Side-chain recognition in a minibinder for a Bacillus MaoC-like protein

The binder covers an exposed strand edge and the neighbouring helices of a MaoC-like domain-containing protein from Bacillus. One strand of the 78-residue binder pairs with that edge, while a helix and its flanking loops rest on the largely nonpolar surface alongside. Every structure here is a prediction, and every statement about binding is inferred from those structures rather than measured.

Target sequence: MKTIEFIISEADIEAFAHVSGDFNPVHLDQEYAKVHGFPNRISHGLLTMGKVWSVLSSHFLKPNDLPYSYEMKFIAPVFVGDTVTLSINHVGDKWTIKGVCAKKPIINATILIKQ

Starting binder sequence: EKTVTATLSDGGEPEAYAEVTREEDDGEFSYTLKLEFSDKYREKVRKRIDENFDGLDDGIKVFLLMAAALLPALKFPF

The two are predicted to dock like this:
């Protein structure tokens, strides 16, 4: 098991909104997020998936590895600026990843890489 | 529990597959997104990896190339 941390930055959210076309204010407007019950803006779910893939790929995979399967359960929102801690395990072709923020679960993921 | 699926194909064999499942537990919702990619589709993506996405790192760009064609067919909640 390895642990790796990342943060979803304001710049990440803004760049992802432009690339994806998803400008939902829950991601971009702090007051809107607060009115809707969140302490801060939340990451796009797909940005979180992309970030998790980026961490896995850069630390453990070969340059041209691509997933055969990528599954993520979104347990709780990921807030802009908060530290996400990933616990990464590998058995055979299967990578299992648990993400926590302040020790509370936020995502679980399974990625299949066939070698 | 409610599931929505999408499949990408080129007129024959499936190239990519996406599935979004919503689960409700004690008044709270959770979502699962499952993506699957064929050998053929992964080769197409490898050829497209040169595409530049401003302000994003290379790993996020690769993920977007893998997933982008499936997402318009899904009503992904976030």
């Amino acid at each position: 098991m390895k642990t790796i941390e990342f943060i979803i930055s304001e710049a990440d959210i803004e760049a992802f909104a432009h690339v994806s076309g998803d400008f939902n204010p829950v991601h971009l407007d702090q007051e809107y997020a607060k009115v809707h019950g969140f302490p801060n803006r939340i990451s796009h779910g797909l940005l979180t998936m992309g970030k998790v893939w980026s961490v896995l790929s850069s630390h453990f995979l070969k340059p041209n590895d691509l997933p055969y399967s990528y599954e993520m359960k979104f347990i709780a929102p990921v807030f802009v600026g908060d530290t996400v801690t990933l616990s990464i395990n590998h058995v055979g072709d299967k990578w299992t990843i648990k993400g926590v923020c302040a020790k509370k679960p936020i995502i679980n993921a399974t990625i299949l890489i066939k070698q | 529990e409610k599931t929505v699926t999408a499949t990408l194909s080129d007129g024959g064999e499936p190239e990519a597959y996406a599935e979004v499942t919503r689960e409700e537990d004690d008044g709270e919702f959770s979502y699962t997104l499952k993506l699957e990619f064929s050998d053929k589709y992964r080769e197409k993506v490898r050829k497209r990896i040169d595409e530049n996405f401003d302000g994003l790192d290379d790993g996020i760009k690769v993920f977007l190339l893998m997933a982008a064609a499936l997402l318009p067919a899904l009503k992904f909640p976030f």

Each variant is compared with the parent sequence, meaning the best design up to that point. Substitutions are always in the binder.

L35F+F78Y alters a strand leucine, paired through its backbone with target Y70, and the terminal phenylalanine, which lies against target G45 and F74. Predicted binding is about the same, and the parent stays. F35 reaches target L46 and M49 while Y78 keeps only F74, so gains and losses may cancel.

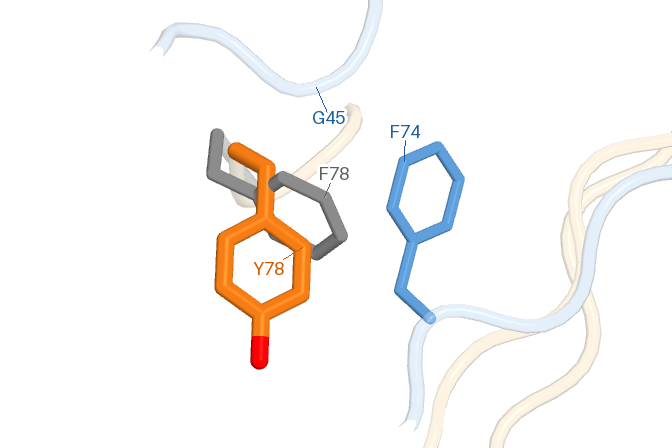
F78Y beside target G45 and F74, with the old side chain gray, the new one orange and target residues blue. The close-ups each come from a single predicted structure, whose polar contacts are dashed; only those that persist from model to model count as bonds in the text.

L33V+D39E+F78Y changes the terminus again, along with strand residue L33, which touches target M49, and helix residue D39, hydrogen-bonded to target Y68. This variant is expected to be a stronger binder and becomes the parent sequence. V33 adds target F74, while E39 has no lasting contact. Y78 forms a backbone hydrogen bond with target G45 and lies against F74, A76 and P77. Valine suits strands and may help seat this end, though no substitution is isolated.

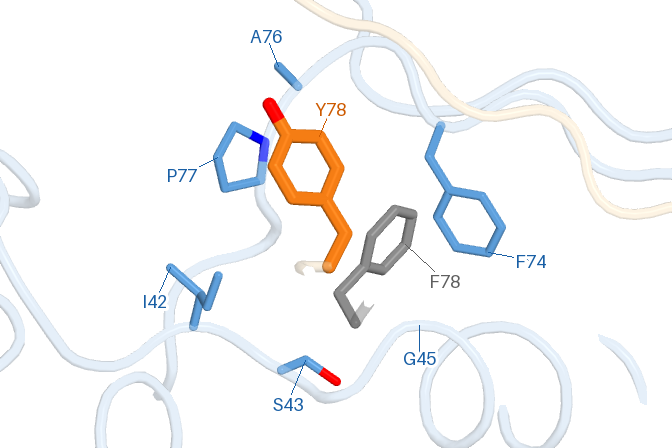
F78Y with target G45, F74, A76 and P77.

In L35A+R46K, the leucine being replaced now touches target M49, and the arginine, in the first helix, hydrogen-bonds to the backbone of target N64. Predicted binding is weaker, so the parent is kept. A35 preserves strand pairing but loses M49, and K46 touches target N64 and L66 without the hydrogen bond. Either loss could matter.

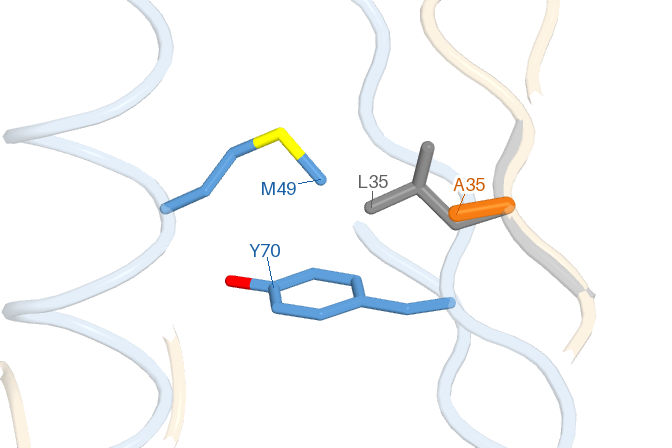
L35A near target M49 and Y70.

R46T+F76L replaces that arginine and a loop phenylalanine resting on target G45 and F74. Predicted binding is essentially unchanged, and neither substitution is retained. T46 only grazes the target, L76 meets target G45 and L46, and binder E23 regains a salt bridge to target K73. The arginine's hydrogen bond appears dispensable in this setting.

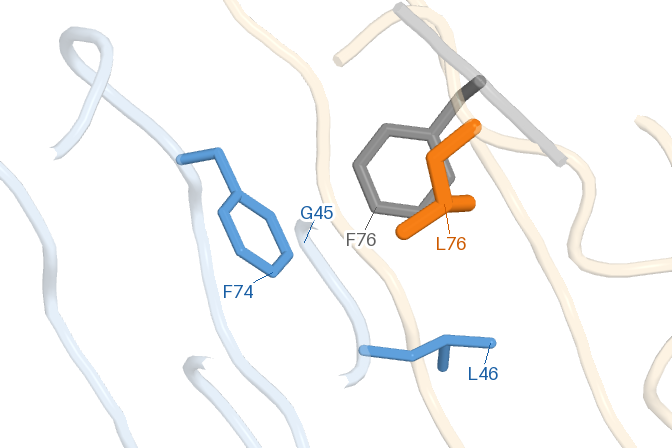
F76L with target G45, L46 and F74.

V45I+R46F+F53L involves two helix residues lying on target L66 and a loop phenylalanine on target V19. The combination is predicted to impair binding and is dropped. I45 keeps L66, but F46 touches only target N64 and L53 scarcely reaches V19. Thinner nonpolar coverage is a plausible cause.

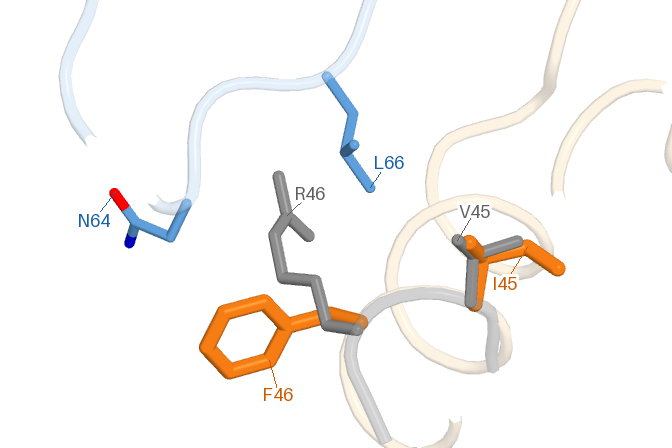
R46F and V45I beside target N64 and L66.

V33L+R46I restores the original leucine where valine touches target M49 and F74, and again removes the arginine bonded to target N64. The variant is expected to be a weaker binder and is set aside. L33 loses F74, and I46 offers only nonpolar contact. This fits a preference for valine over leucine at 33, without proving one.

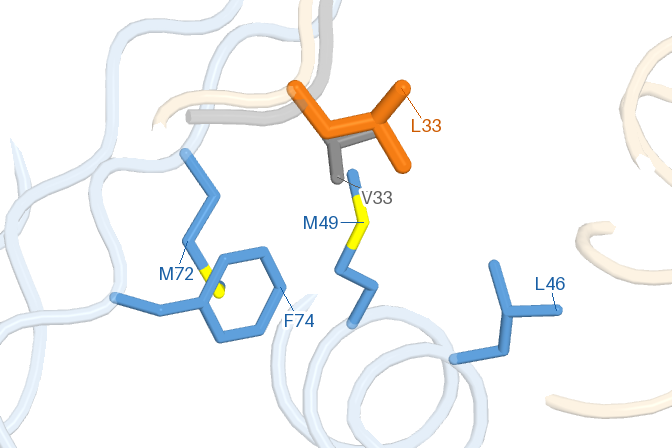
V33L with target M49, M72 and F74.

L35T+Y78V shrinks the leucine on target M49 and the tyrosine on target F74, A76 and P77. Predicted binding is much weaker, and the parent stands. The binder shifts: T35 pairs with target Y68 instead of Y70, binder F29 takes over from Y31 opposite target F74, and V78 touches only target I42. Backbone hydrogen bonds can form in several registers, so the larger side chains probably help select one.

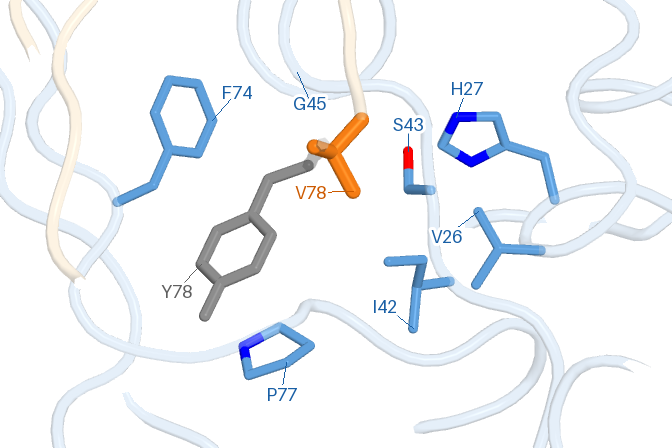
Y78V among target I42, G45, F74 and P77.

V33H+L35M changes two strand residues that share target M49. It is predicted to impair binding and is not adopted. Backbone pairing survives, but H33 loses target F74 and M35 loses M49, suggesting that pairing needs support from well-fitted side chains.

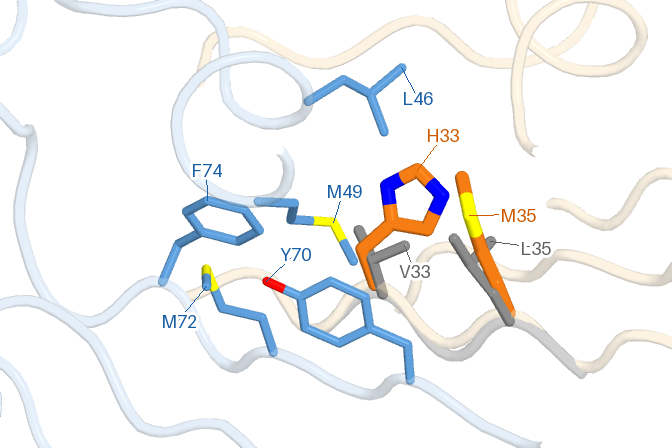
V33H and L35M facing target M49, Y70, M72 and F74.

K34P+G55A+G59A replaces a strand lysine on target E71, a loop glycine grazing target A15, and a second-helix glycine close to target G50, W53 and S54. The variant is expected to be a far weaker binder and is discarded. P34 still touches E71 and A59 meets S54, but binder F53, D57 and I60 lose target V19, K51 and L47, respectively. Proline may distort the strand, and the added methyl groups may displace the loop and helix.

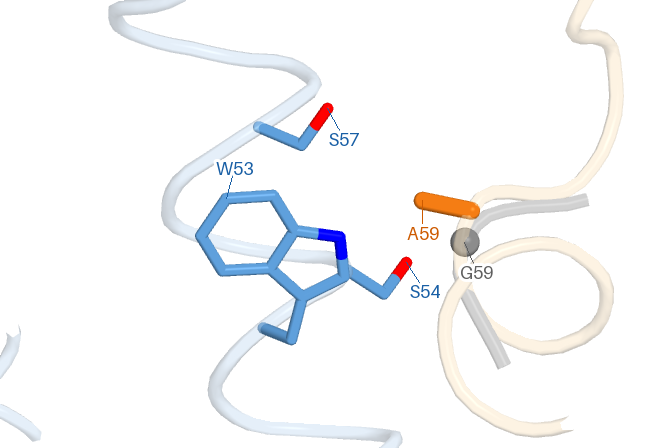
G59A against target W53, S54 and S57.

F37H+R42E+G59S changes the same helix glycine, the strand phenylalanine on target P67, and a helix arginine on target L66 and Y68. Predicted binding is much weaker, leaving the parent in place. No reliable bound arrangement emerges, so new contacts cannot be assigned. Polar groups may suit this nonpolar patch poorly.

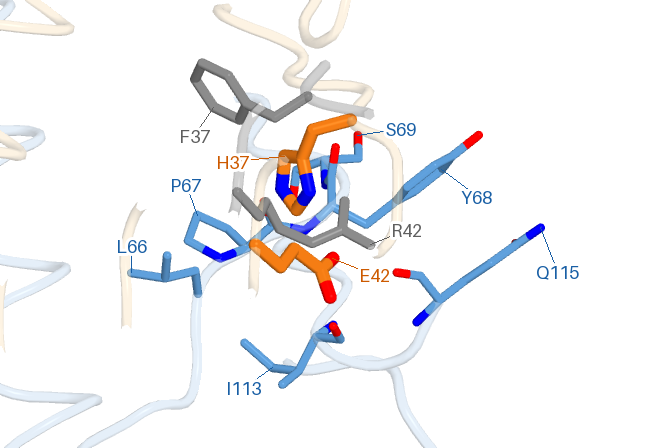
R42E and F37H, laid onto the earlier design's pose, near target L66, P67 and Y68.

F37Q+R42I+D54N revisits the residues covering target L66 to Y68 and alters a loop aspartate that brushes target A15. It is predicted to impair binding severely and is dropped. Again the placement is uncertain. Both unplaced variants lack F37, hinting that its ring matters, although both also replace R42.

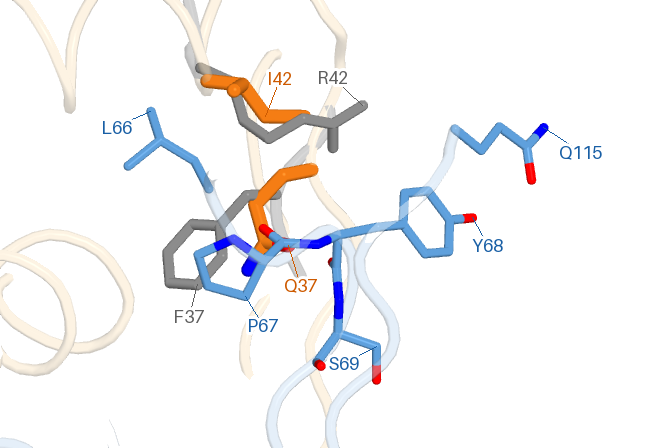
R42I and F37Q, laid onto the earlier design's pose, near target L66, P67 and Y68.

V33R+R46W+I60A replaces the valine on target M49 and F74, the arginine at target N64, and a helix isoleucine spanning target L47, G50 and K51. Predicted binding is weaker, and the parent remains. R33 keeps valine's partners and adds target L46, W46 meets target P63 and N64, and A60 retains only G50. Lost isoleucine packing is a likely contributor.

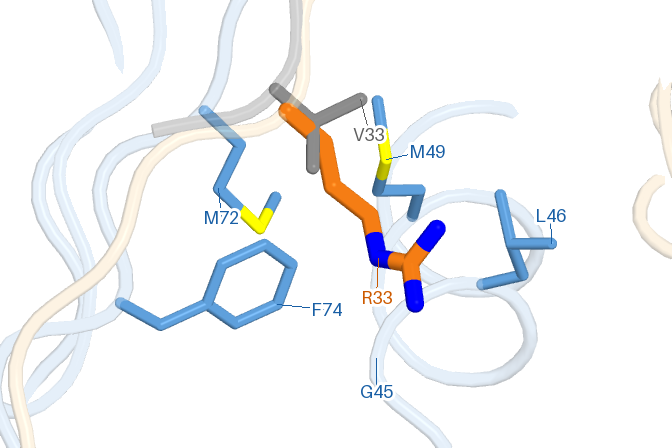
V33R with target L46, M49 and F74.

S30M+V33R+V62M combines the same substitution at 33 with changes to a serine grazing target K73 and F74 and a valine grazing target W53 and L66. The variant is expected to bind about as well as the parent, which is kept. M30 lies on target K73 and I75, M62 on L66, and R33 as before. Arginine thus seems tolerable at 33, perhaps through its long aliphatic stem, unless the methionines mask a cost.

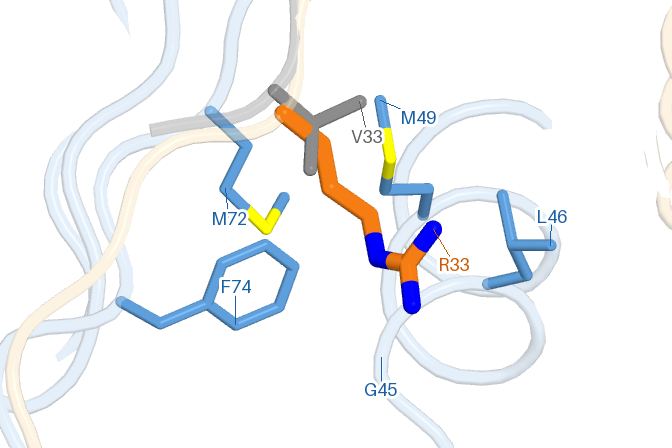
V33R beside target G45, L46, M49 and F74.

E36L+L56F changes a strand glutamate that skims target Y68 and S69 and a loop leucine on target A15 and V19. It is predicted to improve binding and becomes the parent sequence. L36 settles against S69, whereas F56 has no consistent contact and binder D57 loses its salt bridge to target K51. The leucine may help, but the contacts explain the gain poorly.

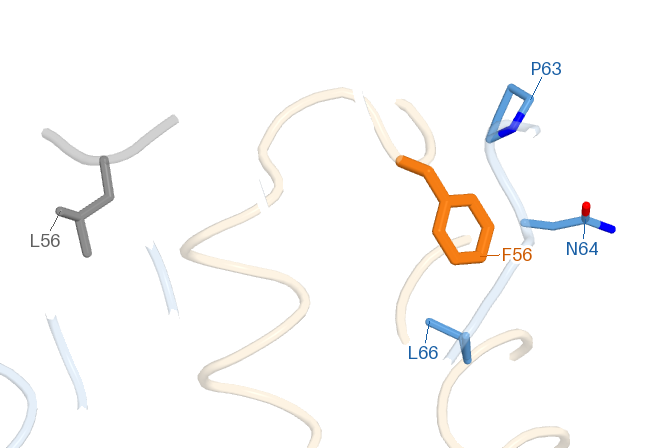
L56F, with the old binder laid onto the new pose and target P63, N64 and L66 drawn.

K34Y+G59S+L71I+Y78F alters residues at target E71, W53 and S54, L46, and the F74 to P77 stretch, respectively. Predicted binding is weaker, and none is carried forward. Y34 adds target S69, S59 presses on S54, and I71 trades L46 for target S20. F78 retains tyrosine's contacts, so crowding at 59 or the move at 71 seems a likelier cause.

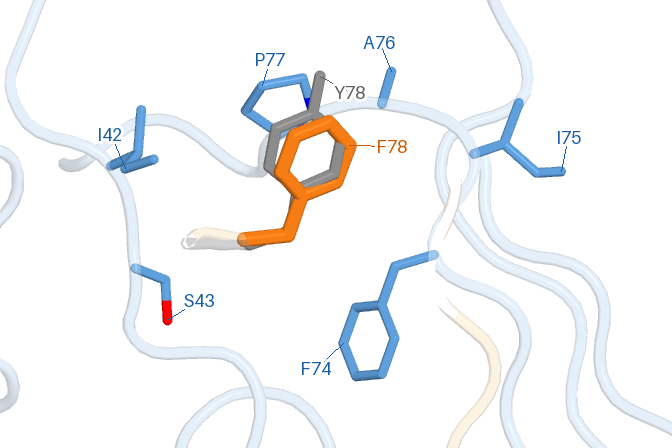
Y78F with target F74, A76 and P77.

L36V+F56L shortens the leucine on target S69 and reverts the phenylalanine that lacks a steady partner. The variant is expected to be a weaker binder, and the parent holds. L56 recovers target A15 and V19, while V36 barely reaches S69. This is consistent with a useful role for L36, though F56 could contribute indirectly.

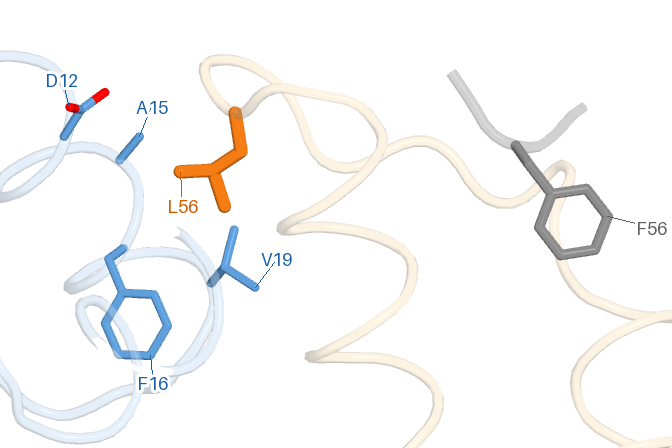
F56L, with the old binder laid onto the new pose, near target A15, F16 and V19.

F29I+R42Q+V62Q+A67V changes a phenylalanine brushing target I75, the arginine on target L66 and Y68, the valine grazing target W53 and L66, and an alanine without steady contact. Predicted binding is stronger, and all four are carried forward. Q62 hydrogen-bonds to W53 and the backbone of target P63 while lying on L66. Q42 keeps L66, and I29 and V67 make little or no contact. The amide at 62 offers the clearest explanation, but is not tested alone.

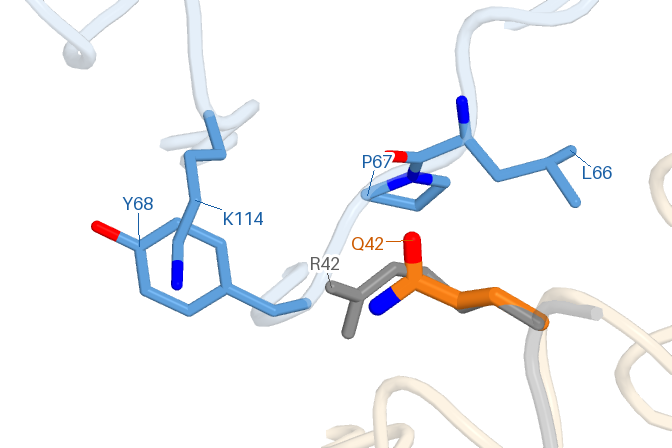
R42Q beside target L66, P67 and Y68.

This variant is the best overall. It carries F29I+L33V+E36L+D39E+R42Q+L56F+V62Q+A67V+F78Y, has a confidently modelled interface, and is expected to be a much stronger binder than the starting design.

Final binder sequence: EKTVTATLSDGGEPEAYAEVTREEDDGEISYTVKLLFSEKYQEKVRKRIDENFDGFDDGIKQFLLMVAALLPALKFPY

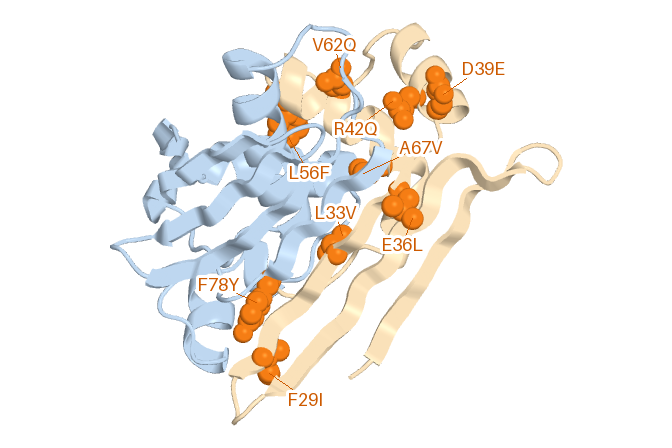
The final complex, with the target pale blue, the binder pale orange and side chains that differ from the start as orange spheres.

The predictions favor a strand whose positions 31, 33, 35 and 37 pair with target F74, M72, Y70 and Y68. It is best served by valine at 33, leucine or phenylalanine at 35, leucine at 36 and phenylalanine at 37, with an aromatic terminus at 78. On the helix, they favor a bulky nonpolar residue at 60 and glutamine at 62, where target W53 and P63 offer hydrogen-bond partners. Binder F63, L64 and M66 cover the nonpolar surface from target F16 to P67, though they are never varied. Position 46 tolerates threonine in one variant, but nothing tried improves on arginine. The changes to avoid, all judged in combination, are small residues at 35, 60 or 78, polar residues at 37, proline at 34 and anything larger than glycine at 59.